# Side-chain requirements of a minibinder against a sigma-70 family factor

The binder covers a mostly helical surface on a sigma-70 family RNA polymerase sigma factor from Pseudomonadota. This surface comprises a helix bearing both charged and nonpolar side chains, a short glutamate-rich stretch, and the last helix of the sequence with its tail. The binder is a 63-residue minibinder that approaches with three helices.

Target sequence: MTTPSQRFELLVLPHLDAAHNLARWLLRDAPAAEDAVQEAALRALRYLASLREGEDARPWFLAIVRNACFSALARQQGRAELTGLDDSDWDALPGSTPEPPQLLSRRRERDAVDRAIAALSPALREVIVLRELEELDYRSIAQVAGVPVGTVMSRLSRARARLKELLTFAGWP

Starting binder sequence: LEMLIKLLKEAKELHESGGTKEEFKKVFEEMLEIFNGNKKMVRMLARLFLGDEVKEIFNEIMN

Computed backbone of the complex, before any changes:
């Protein structure tokens, strides 16, 4: 007999890496991302019975994760409005320990790509992460984001155009 | 982004001239070195800058 805990292990645990990846990209705060995934995992366990036989657990679980992430983003936005802070000034990287020149150059290139993805709005960022990094199909992304497929397609088009612009403008010769 | 741009331009030239799988593999391996073996990132960049055909070449060679 399969217990709810065993069913969770079979259906949900294989998607934790994708969940952490999505949450880290959306929240840009490793502790907050971990909290959101833990909250989503507890909710997934609680609602596991609502997952229909044959339904793909991956977009189902990622929808729960995405909702936890957007709730966390809303709390961050509320704090910013109360304090007058916003995320526009967040991207400063301190100069820290010196690295060998080759490793430093590679790190700077990785950081530039990471910053470009982070510069997308959360709505654009989620679709690019889900499509390009986690390889979900359009219908699955629509399920995760709670929007029509046409909206997914238009958001992907805008996200790709913006990434190309950011990467070619910010240091692309 | 100097190293990444150089590699993307090399891959573009290979695609336009009909480069061999071995030539593409060298370029993709150098891109992977930049991204610590992160195949998902390199695949995304290939698609973004070079199109679906180059992305499929990446999948064929590196998967």
């Amino acid at each position: 007999m399969t217990t709810p805990s065993q069913r969770f292990e079979l259906l949900v645990l294989p998607h934790l890496d994708a969940a952490h990846n999505l949450a880290r990209w959306l929240l840009r705060d490793a502790p907050a991302a971990e909290d959101a995934v833990q909250e989503a995992a507890l909710r997934a366990l609680r609602y596991l019975a609502s997952l229909r036989e044959g339904e793909d657990a991956r977009p189902w679980f990622l929808a729960i994760v995405r909702n936890a992430c957007f709730s966390a983003l809303a709390r961050q936005q509320g704090r910013a409005e109360l304090t007058g802070l916003d995320d526009s000034d967040w991207d400063a990287l301190p100069g820290s320990t010196p690295e060998p020149p080759q490793l430093l150059s590679r790190r700077r290139e990785r950081d530039a790509v990471d910053r470009a993805i982070a510069a997308l709005s959360p709505a654009l960022r989620e679709v690019i992460v889900l499509r390009e990094l986690e390889e979900l199909d359009y219908r699955s992304i629509a399920q995760v984001a709670g929007v029509p497929v046409g909206t997914v397609m238009s958001r992907l088009s805008r996200a790709r155009a913006r990434l190309k612009e950011l990467l070619t403008f910010a240091g692309w010769p | 982004l100097e190293m990444l741009i150089k590699l993307l331009k090399e891959a573009k030239e290979l695609h336009e001239s009909g480069g061999t799988k071995e030539e593409f593999k060298k370029v993709f391996e150098e891109m992977l070195e930049i991204f610590n073996g992160n195949k998902k990132m390199v695949r995304m960049l290939a698609r973004l800058f070079l199109g679906d055909e180059v992305k499929e070449i990446f999948n064929e060679i590196m998967n």

All structures, and all judgements of whether binding rises, falls or holds, are computed rather than measured. Each candidate is made by mutating the incumbent, the best binder so far, and is compared with it.

## The edges and centre of the site

The first candidate combines Leu8→Asp and Leu48→Gln, and predicted binding is greatly diminished. In the incumbent, Leu8 rests on the target's Trp172, and Leu48 lies against its Arg160, Leu163 and Lys164. The candidate cannot be placed reliably, but polar groups plausibly suit neither the indole face nor this largely aliphatic patch.

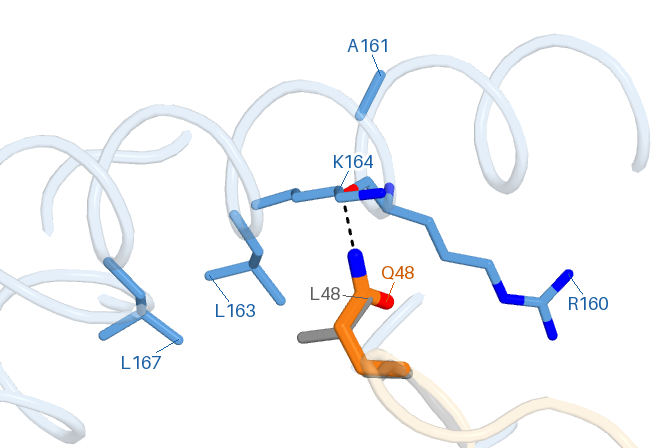
Leu48→Gln near the target's Arg160, Leu163 and Lys164, with the old side chain gray, the new one orange and target residues blue. Only one of the repeated predictions is pictured each time, with dashes for its possible hydrogen bonds; some don't hold up in repeat predictions, and the text doesn't count them.

Phe35→Tyr with Met44→Val amounts to a large predicted setback. The binder's Phe35 covers the target's Arg110 and Val113, while Met44 reaches the target's Glu132 and Leu133. No trustworthy arrangement emerges for the candidate. The added hydroxyl may be hard to accommodate, and valine is both shorter than methionine and less suited to a helix.

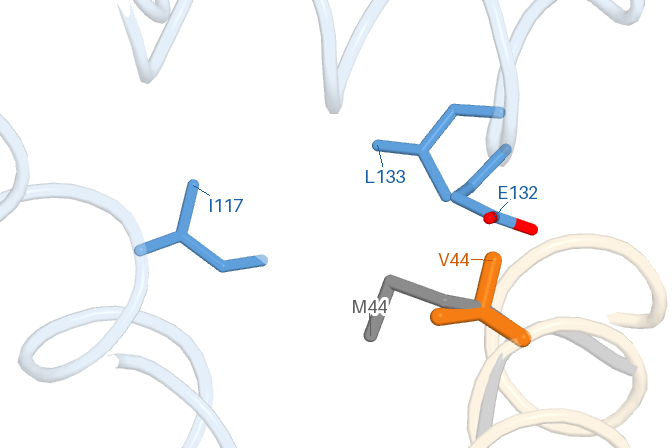
Met44→Val, with the variant laid onto the earlier pose, beside the target's Ile117, Glu132 and Leu133.

The Leu1→Ile, Leu8→Lys variant is predicted to engage the target far less strongly than the incumbent. The original Leu1 touches the target's Ala112 and hydrogen-bonds through its backbone to the target's Glu109; the new contacts are too uncertain to describe. Either charge at binder position 8 has now accompanied a severe loss, suggesting that the target's Trp172 prefers a nonpolar neighbour there.

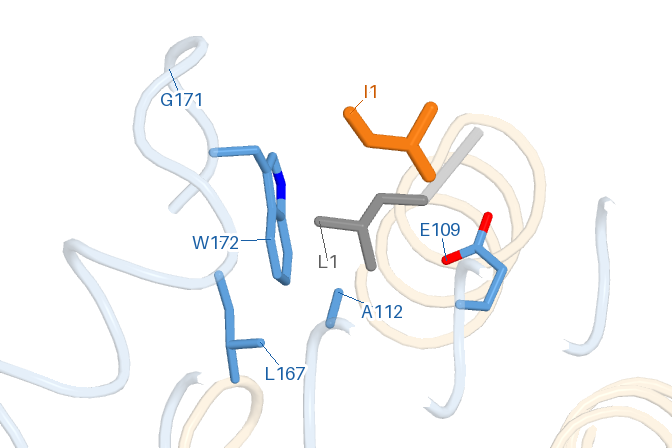
Leu1→Ile beside the target's Glu109, Ala112 and Leu167.

Carrying Leu1→Phe and Phe49→Leu, the binder is expected to attach far less firmly. Phe1 retains the backbone bond and lies against the target's Glu109, Ala112 and Ala170, but the binder's Met3 stops packing against Glu109. Whereas Phe49 meets the target's Lys164, Leu167 and Trp172, Leu49 only grazes the first two. Looser packing may explain the loss, though neither mutation is isolated.

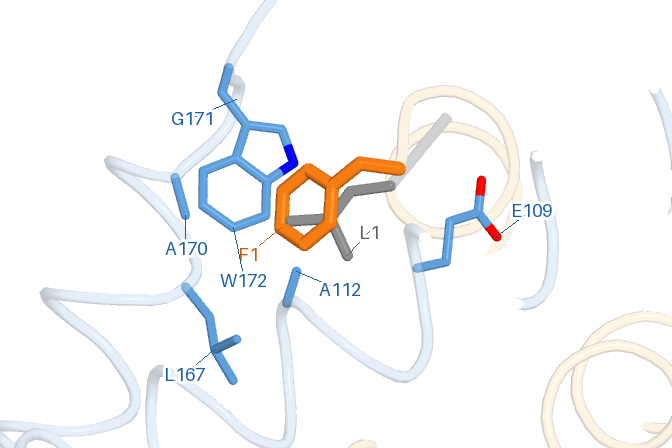
Leu1→Phe among the target's Glu109, Ala112 and Ala170.

Met3→His and Phe49→Glu are examined next, and they sharply diminish computed binding. The incumbent's Met3 lies along the target's Arg106 and Glu109, and the candidate has no dependable bound structure for comparison. Although glutamate might pair with the target's Lys164, placing a carboxylate beside its Leu167 and Trp172 probably carries a desolvation cost.

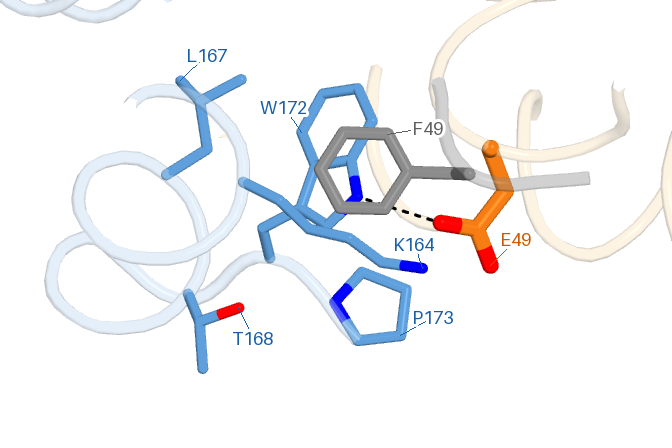
Phe49→Glu beside the target's Lys164, Leu167 and Trp172.

## The acidic stretch and its surroundings

For Met3→Trp with Arg47→Gln, the prediction is a setback. Trp3 keeps contact with the target's Glu109 and exchanges its Arg106 for Ser105, forming a hydrogen bond there. Gln47 gives up arginine's salt bridge to the target's Glu132 and scarcely reaches that residue, while the binder's Arg43 loses packing on the target's Glu135. These losses may outweigh the gains, which include a hydrogen bond from the binder's Lys40 to the target's Leu133 backbone.

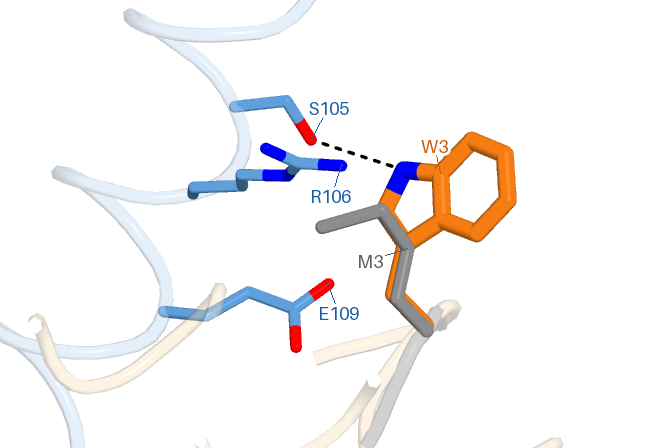
Met3→Trp against the target's Ser105, Arg106 and Glu109.

The Met41→Ile, Arg47→His variant engages the target more strongly in the prediction, and it becomes the incumbent. Binder residue 41 shifts from the target's Trp25 and Ile117 to its Leu133. His47 replaces the salt bridge to the target's Glu132 with a hydrogen bond and, being mostly neutral, probably eases repulsion from the target's Arg131 and Arg160. The binder's Asn36 and Arg43 also gain hydrogen bonds, to the target's Arg110 and Leu133 backbone respectively. Credit belongs to the pair.

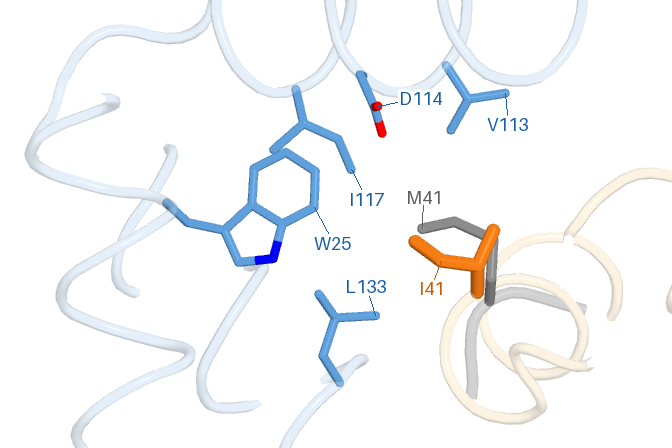
Met41→Ile among the target's Trp25, Ile117 and Leu133.

With Ile41→Met and Leu50→Phe, the binder is expected to hold less firmly. The restored methionine leaves the target's Leu133 for its Ile117, while Phe50 touches the target's Trp172 as leucine does. This is consistent with a preference for isoleucine at position 41, although the bulkier residue 50 could also be responsible.

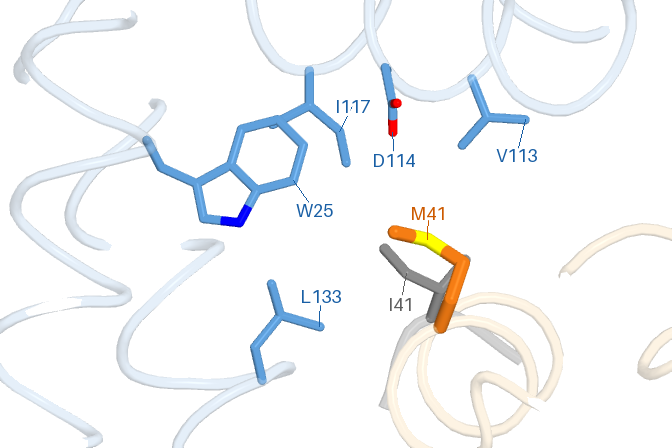
Ile41→Met among the target's Trp25, Ile117 and Leu133.

Here Phe35→Leu and Leu48→Phe are examined, and modelled binding is much diminished. Leu35 still meets the target's Arg110 and Val113, but the binder's adjacent Asn36 loses its hydrogen bond. Phe48 gains the target's Glu132 while surrendering both packing and a backbone bond to its Lys164. Both mutations preserve hydrophobicity, so shape appears to matter at one or both sites.

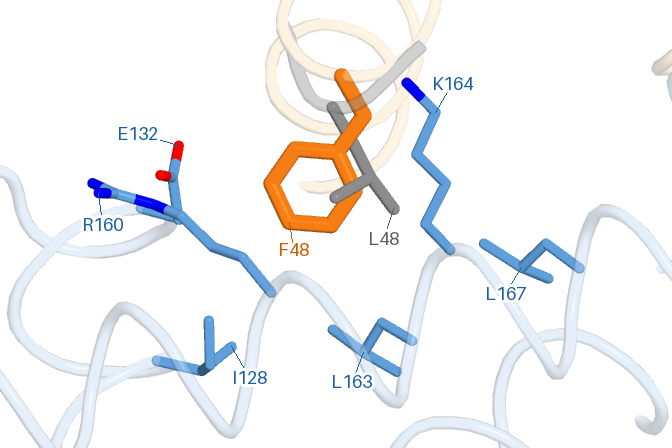
Leu48→Phe near the target's Glu132, Arg160, Leu163 and Lys164.

The computed verdict on Glu33→Ala with Lys40→Glu is a setback. Each removes a salt bridge: Ala33 hardly reaches the target's Arg106, and Glu40, though still against the target's Leu133, no longer pairs with its Glu134. A negative charge facing this acidic stretch is a plausible liability.

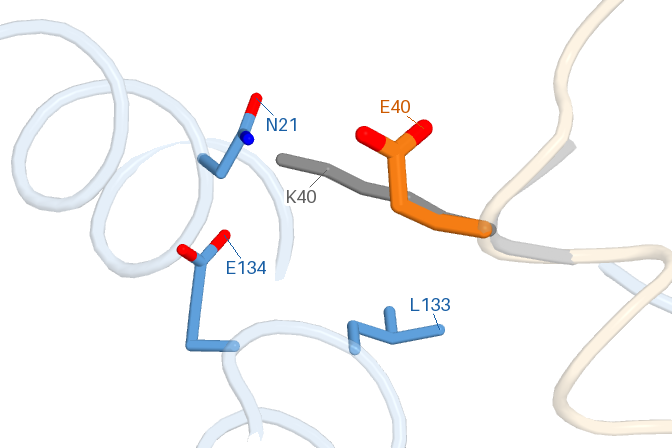
Lys40→Glu beside the target's Asn21, Leu133 and Glu134.

## The charged helix and the tail

The Leu1→Met, Ile5→Leu variant is predicted to engage more strongly than the incumbent and replaces it. Met1 preserves the backbone bond to the target's Glu109 and the packing on its Ala112 and Leu167. Ile5 rests on the target's Thr168 and Trp172, whereas Leu5 merely brushes them and Leu167. The contacts do not explain the gain; leucine's greater helix propensity may contribute.

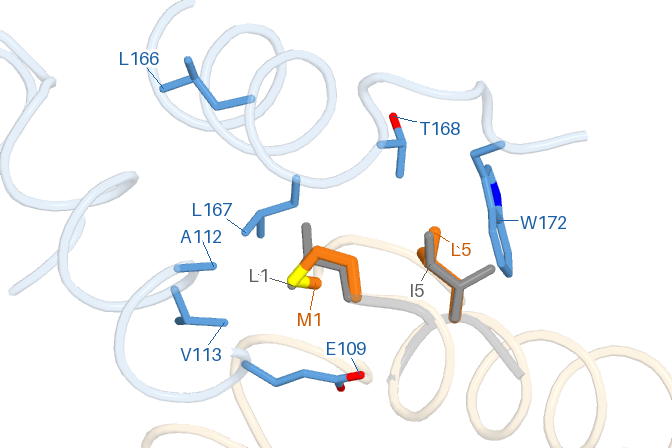
Leu1→Met and Ile5→Leu near the target's Glu109, Ala112, Leu167 and Trp172.

Carrying Phe35→Tyr and Phe49→Leu, the binder is expected to attach much less firmly. Tyr35 retains the target's Arg110 and Val113, and Leu49 retains its Lys164, Thr168 and Trp172 but not Leu167. Elsewhere some packing is gained, while the binder's Met44 parts from the target's Ile117. These modest shifts account poorly for so large a decline.

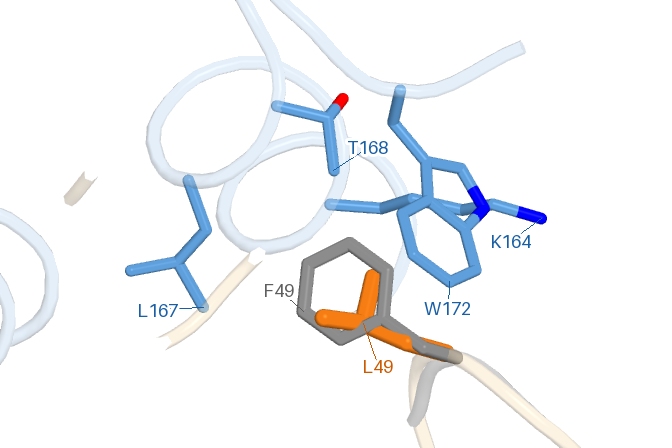
Phe49→Leu beside the target's Lys164, Leu167, Thr168 and Trp172.

The next candidate pairs Lys9→Arg with Phe35→Tyr, and predicted binding is diminished. Arg9 keeps lysine's contact with the target's Trp172 but loses its Pro173, and Tyr35 has the same partners as phenylalanine. Every candidate bearing this tyrosine has lost ground, suggesting that its hydroxyl is unwelcome, although it is never tested alone.

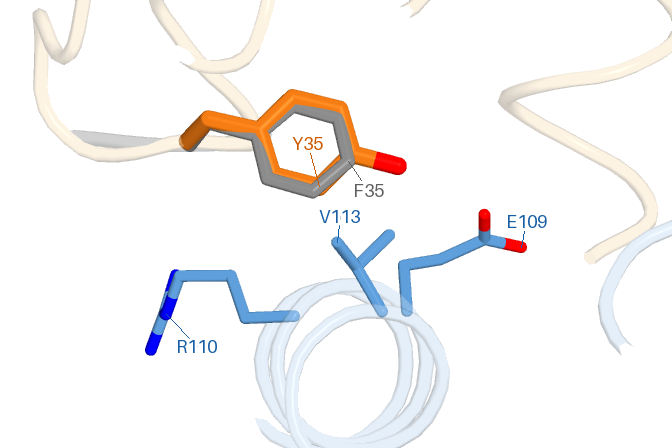
Phe35→Tyr against the target's Glu109, Arg110 and Val113.

Leu4→Thr with Phe49→Leu is a predicted improvement, and both mutations are carried forward. Leu4 bonds to the target's Glu109 only through its backbone; Thr4 adds a side-chain hydrogen bond, plausibly securing the carboxylate at the positive end of the binder's first helix. Leu49 again gives up the target's Leu167, while the binder's Leu5 and Lys12 gain the target's Phe169 and Pro173. Since Leu49 also appears in two large losses, its value probably depends on the accompanying residues.

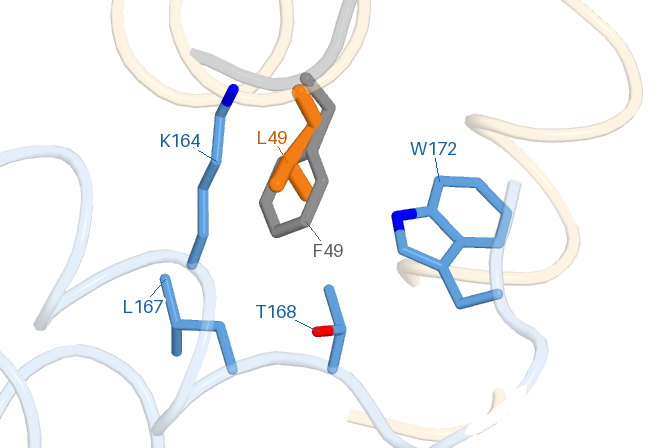
Phe49→Leu among the target's Lys164, Leu167, Thr168 and Trp172.

The Thr4→Lys, Glu33→Trp variant is modelled as engaging far less strongly than the incumbent. Lys4 loses threonine's bonds to the target's Glu109 and only skims its Leu167, and the binder's Met1 loses its bond to Glu109 along with nearby packing. Trp33 replaces the salt bridge to the target's Arg106 with packing and a backbone bond, and also touches its Gln102. The pattern suggests that the binder's amino terminus is dislodged.

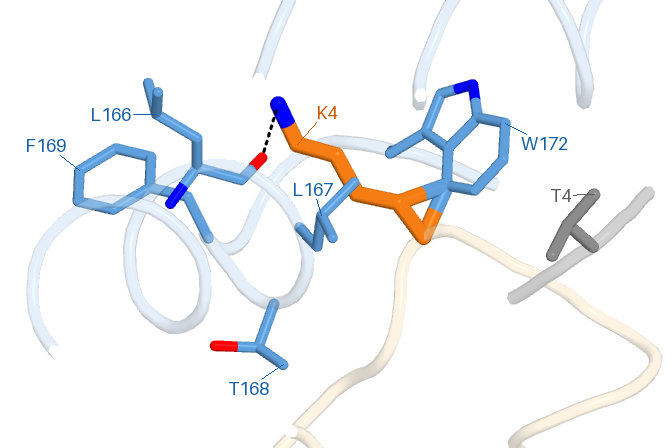
Thr4→Lys, with the old binder laid onto the new pose, near the target's Leu167, Thr168 and Trp172.

Bearing Met1→Phe and Lys40→Arg, the binder is expected to attach less firmly. Both new residues retain the old partners, and Arg40 adds a salt bridge to the target's Asp17. Along the target's tail, however, contacts with Phe169 and Pro173 give way to new ones with Trp172. That rearrangement may be costly, but the contacts offer no clear cause.

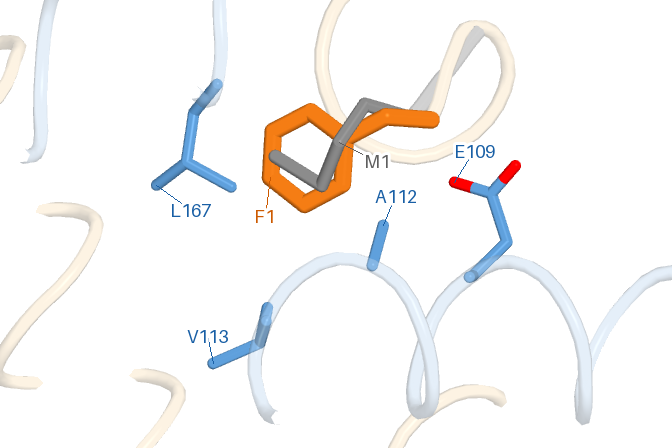
Met1→Phe beside the target's Glu109, Ala112, Val113 and Leu167.

When Leu8→Val and Glu33→Gln are examined, computed binding is essentially unaffected, and the incumbent stays. Val8 maintains nonpolar contact with the target's Trp172. Gln33 forfeits the salt bridge to the target's Arg106, and the binder's Leu49 loses some packing. That bridge therefore seems dispensable, which points tentatively to Lys40→Glu as the harmful partner of Glu33→Ala earlier.

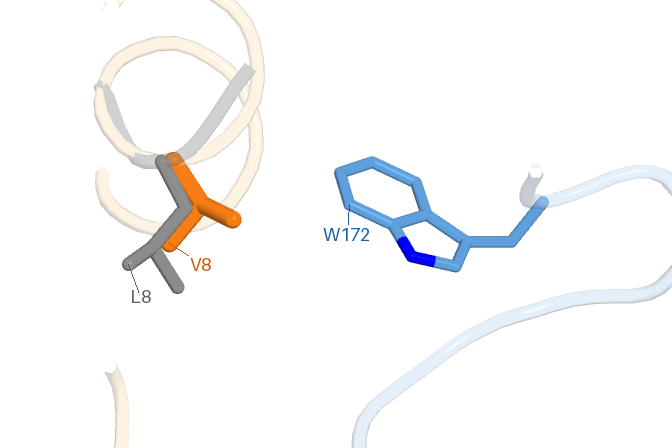
Leu8→Val against the target's Trp172.

Leu5→Phe with Leu49→Phe is a roughly neutral change in the prediction and is not retained. Phe5 exchanges the target's Phe169 for its Leu167, and Phe49 exchanges its Thr168 for the same leucine; both keep the target's Trp172. Added packing elsewhere may be offset by the loss of the backbone bond between the binder's Met1 and the target's Glu109.

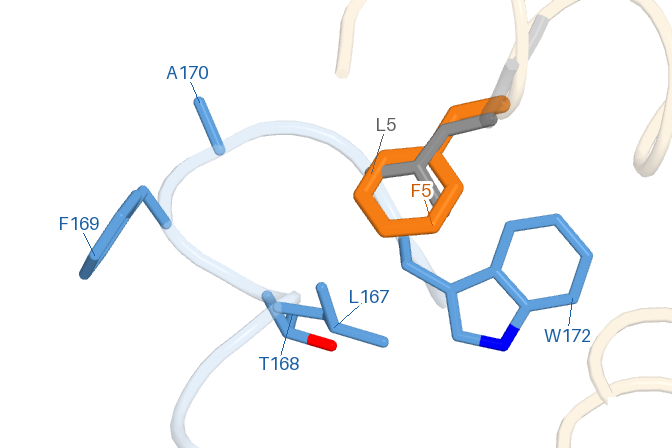
Leu5→Phe near the target's Leu167, Thr168, Phe169 and Trp172.

## The interface as a whole

The best design carries Leu1→Met, Leu4→Thr, Ile5→Leu, Met41→Ile, Arg47→His and Phe49→Leu. Its predicted binding is far better than that of the starting design, and its interface is modelled with confidence.

Final binder sequence: MEMTLKLLKEAKELHESGGTKEEFKKVFEEMLEIFNGNKKIVRMLAHLLLGDEVKEIFNEIMN

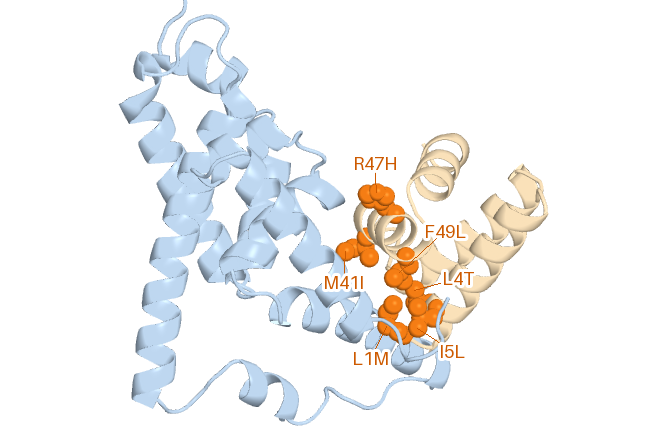
The final complex, with the target pale blue, the binder pale orange and side chains that differ from the start as orange spheres.

Because the mutations come in pairs, preferences at single positions remain inferences. Along the target's charged helix, the predictions favor a binder whose first four residues offer backbone hydrogen bonds to Glu109, reinforced by threonine at position 4. They also favor flexible methionine at position 1, and phenylalanine at position 35 against the target's Arg110 and Val113. The binder's Glu33 appears replaceable by glutamine.

At the acidic stretch, the favored binder presents Lys40 and Arg43 to the target's Glu134 and Glu135, with nonpolar Ile41 and Met44 around the target's Leu133. Histidine at position 47 bonds to the target's Glu132 without bringing a full positive charge near its arginines. Toward the last helix and tail, the predictions favor leucine at binder position 48 and nonpolar residues at 5, 8 and 49 around the target's Trp172, with some latitude in size.

The predictions argue against charge at binder positions 8 and 49, an acid at 40, lysine at 4, phenylalanine at 1, tyrosine or leucine at 35, and glutamine or phenylalanine at 48.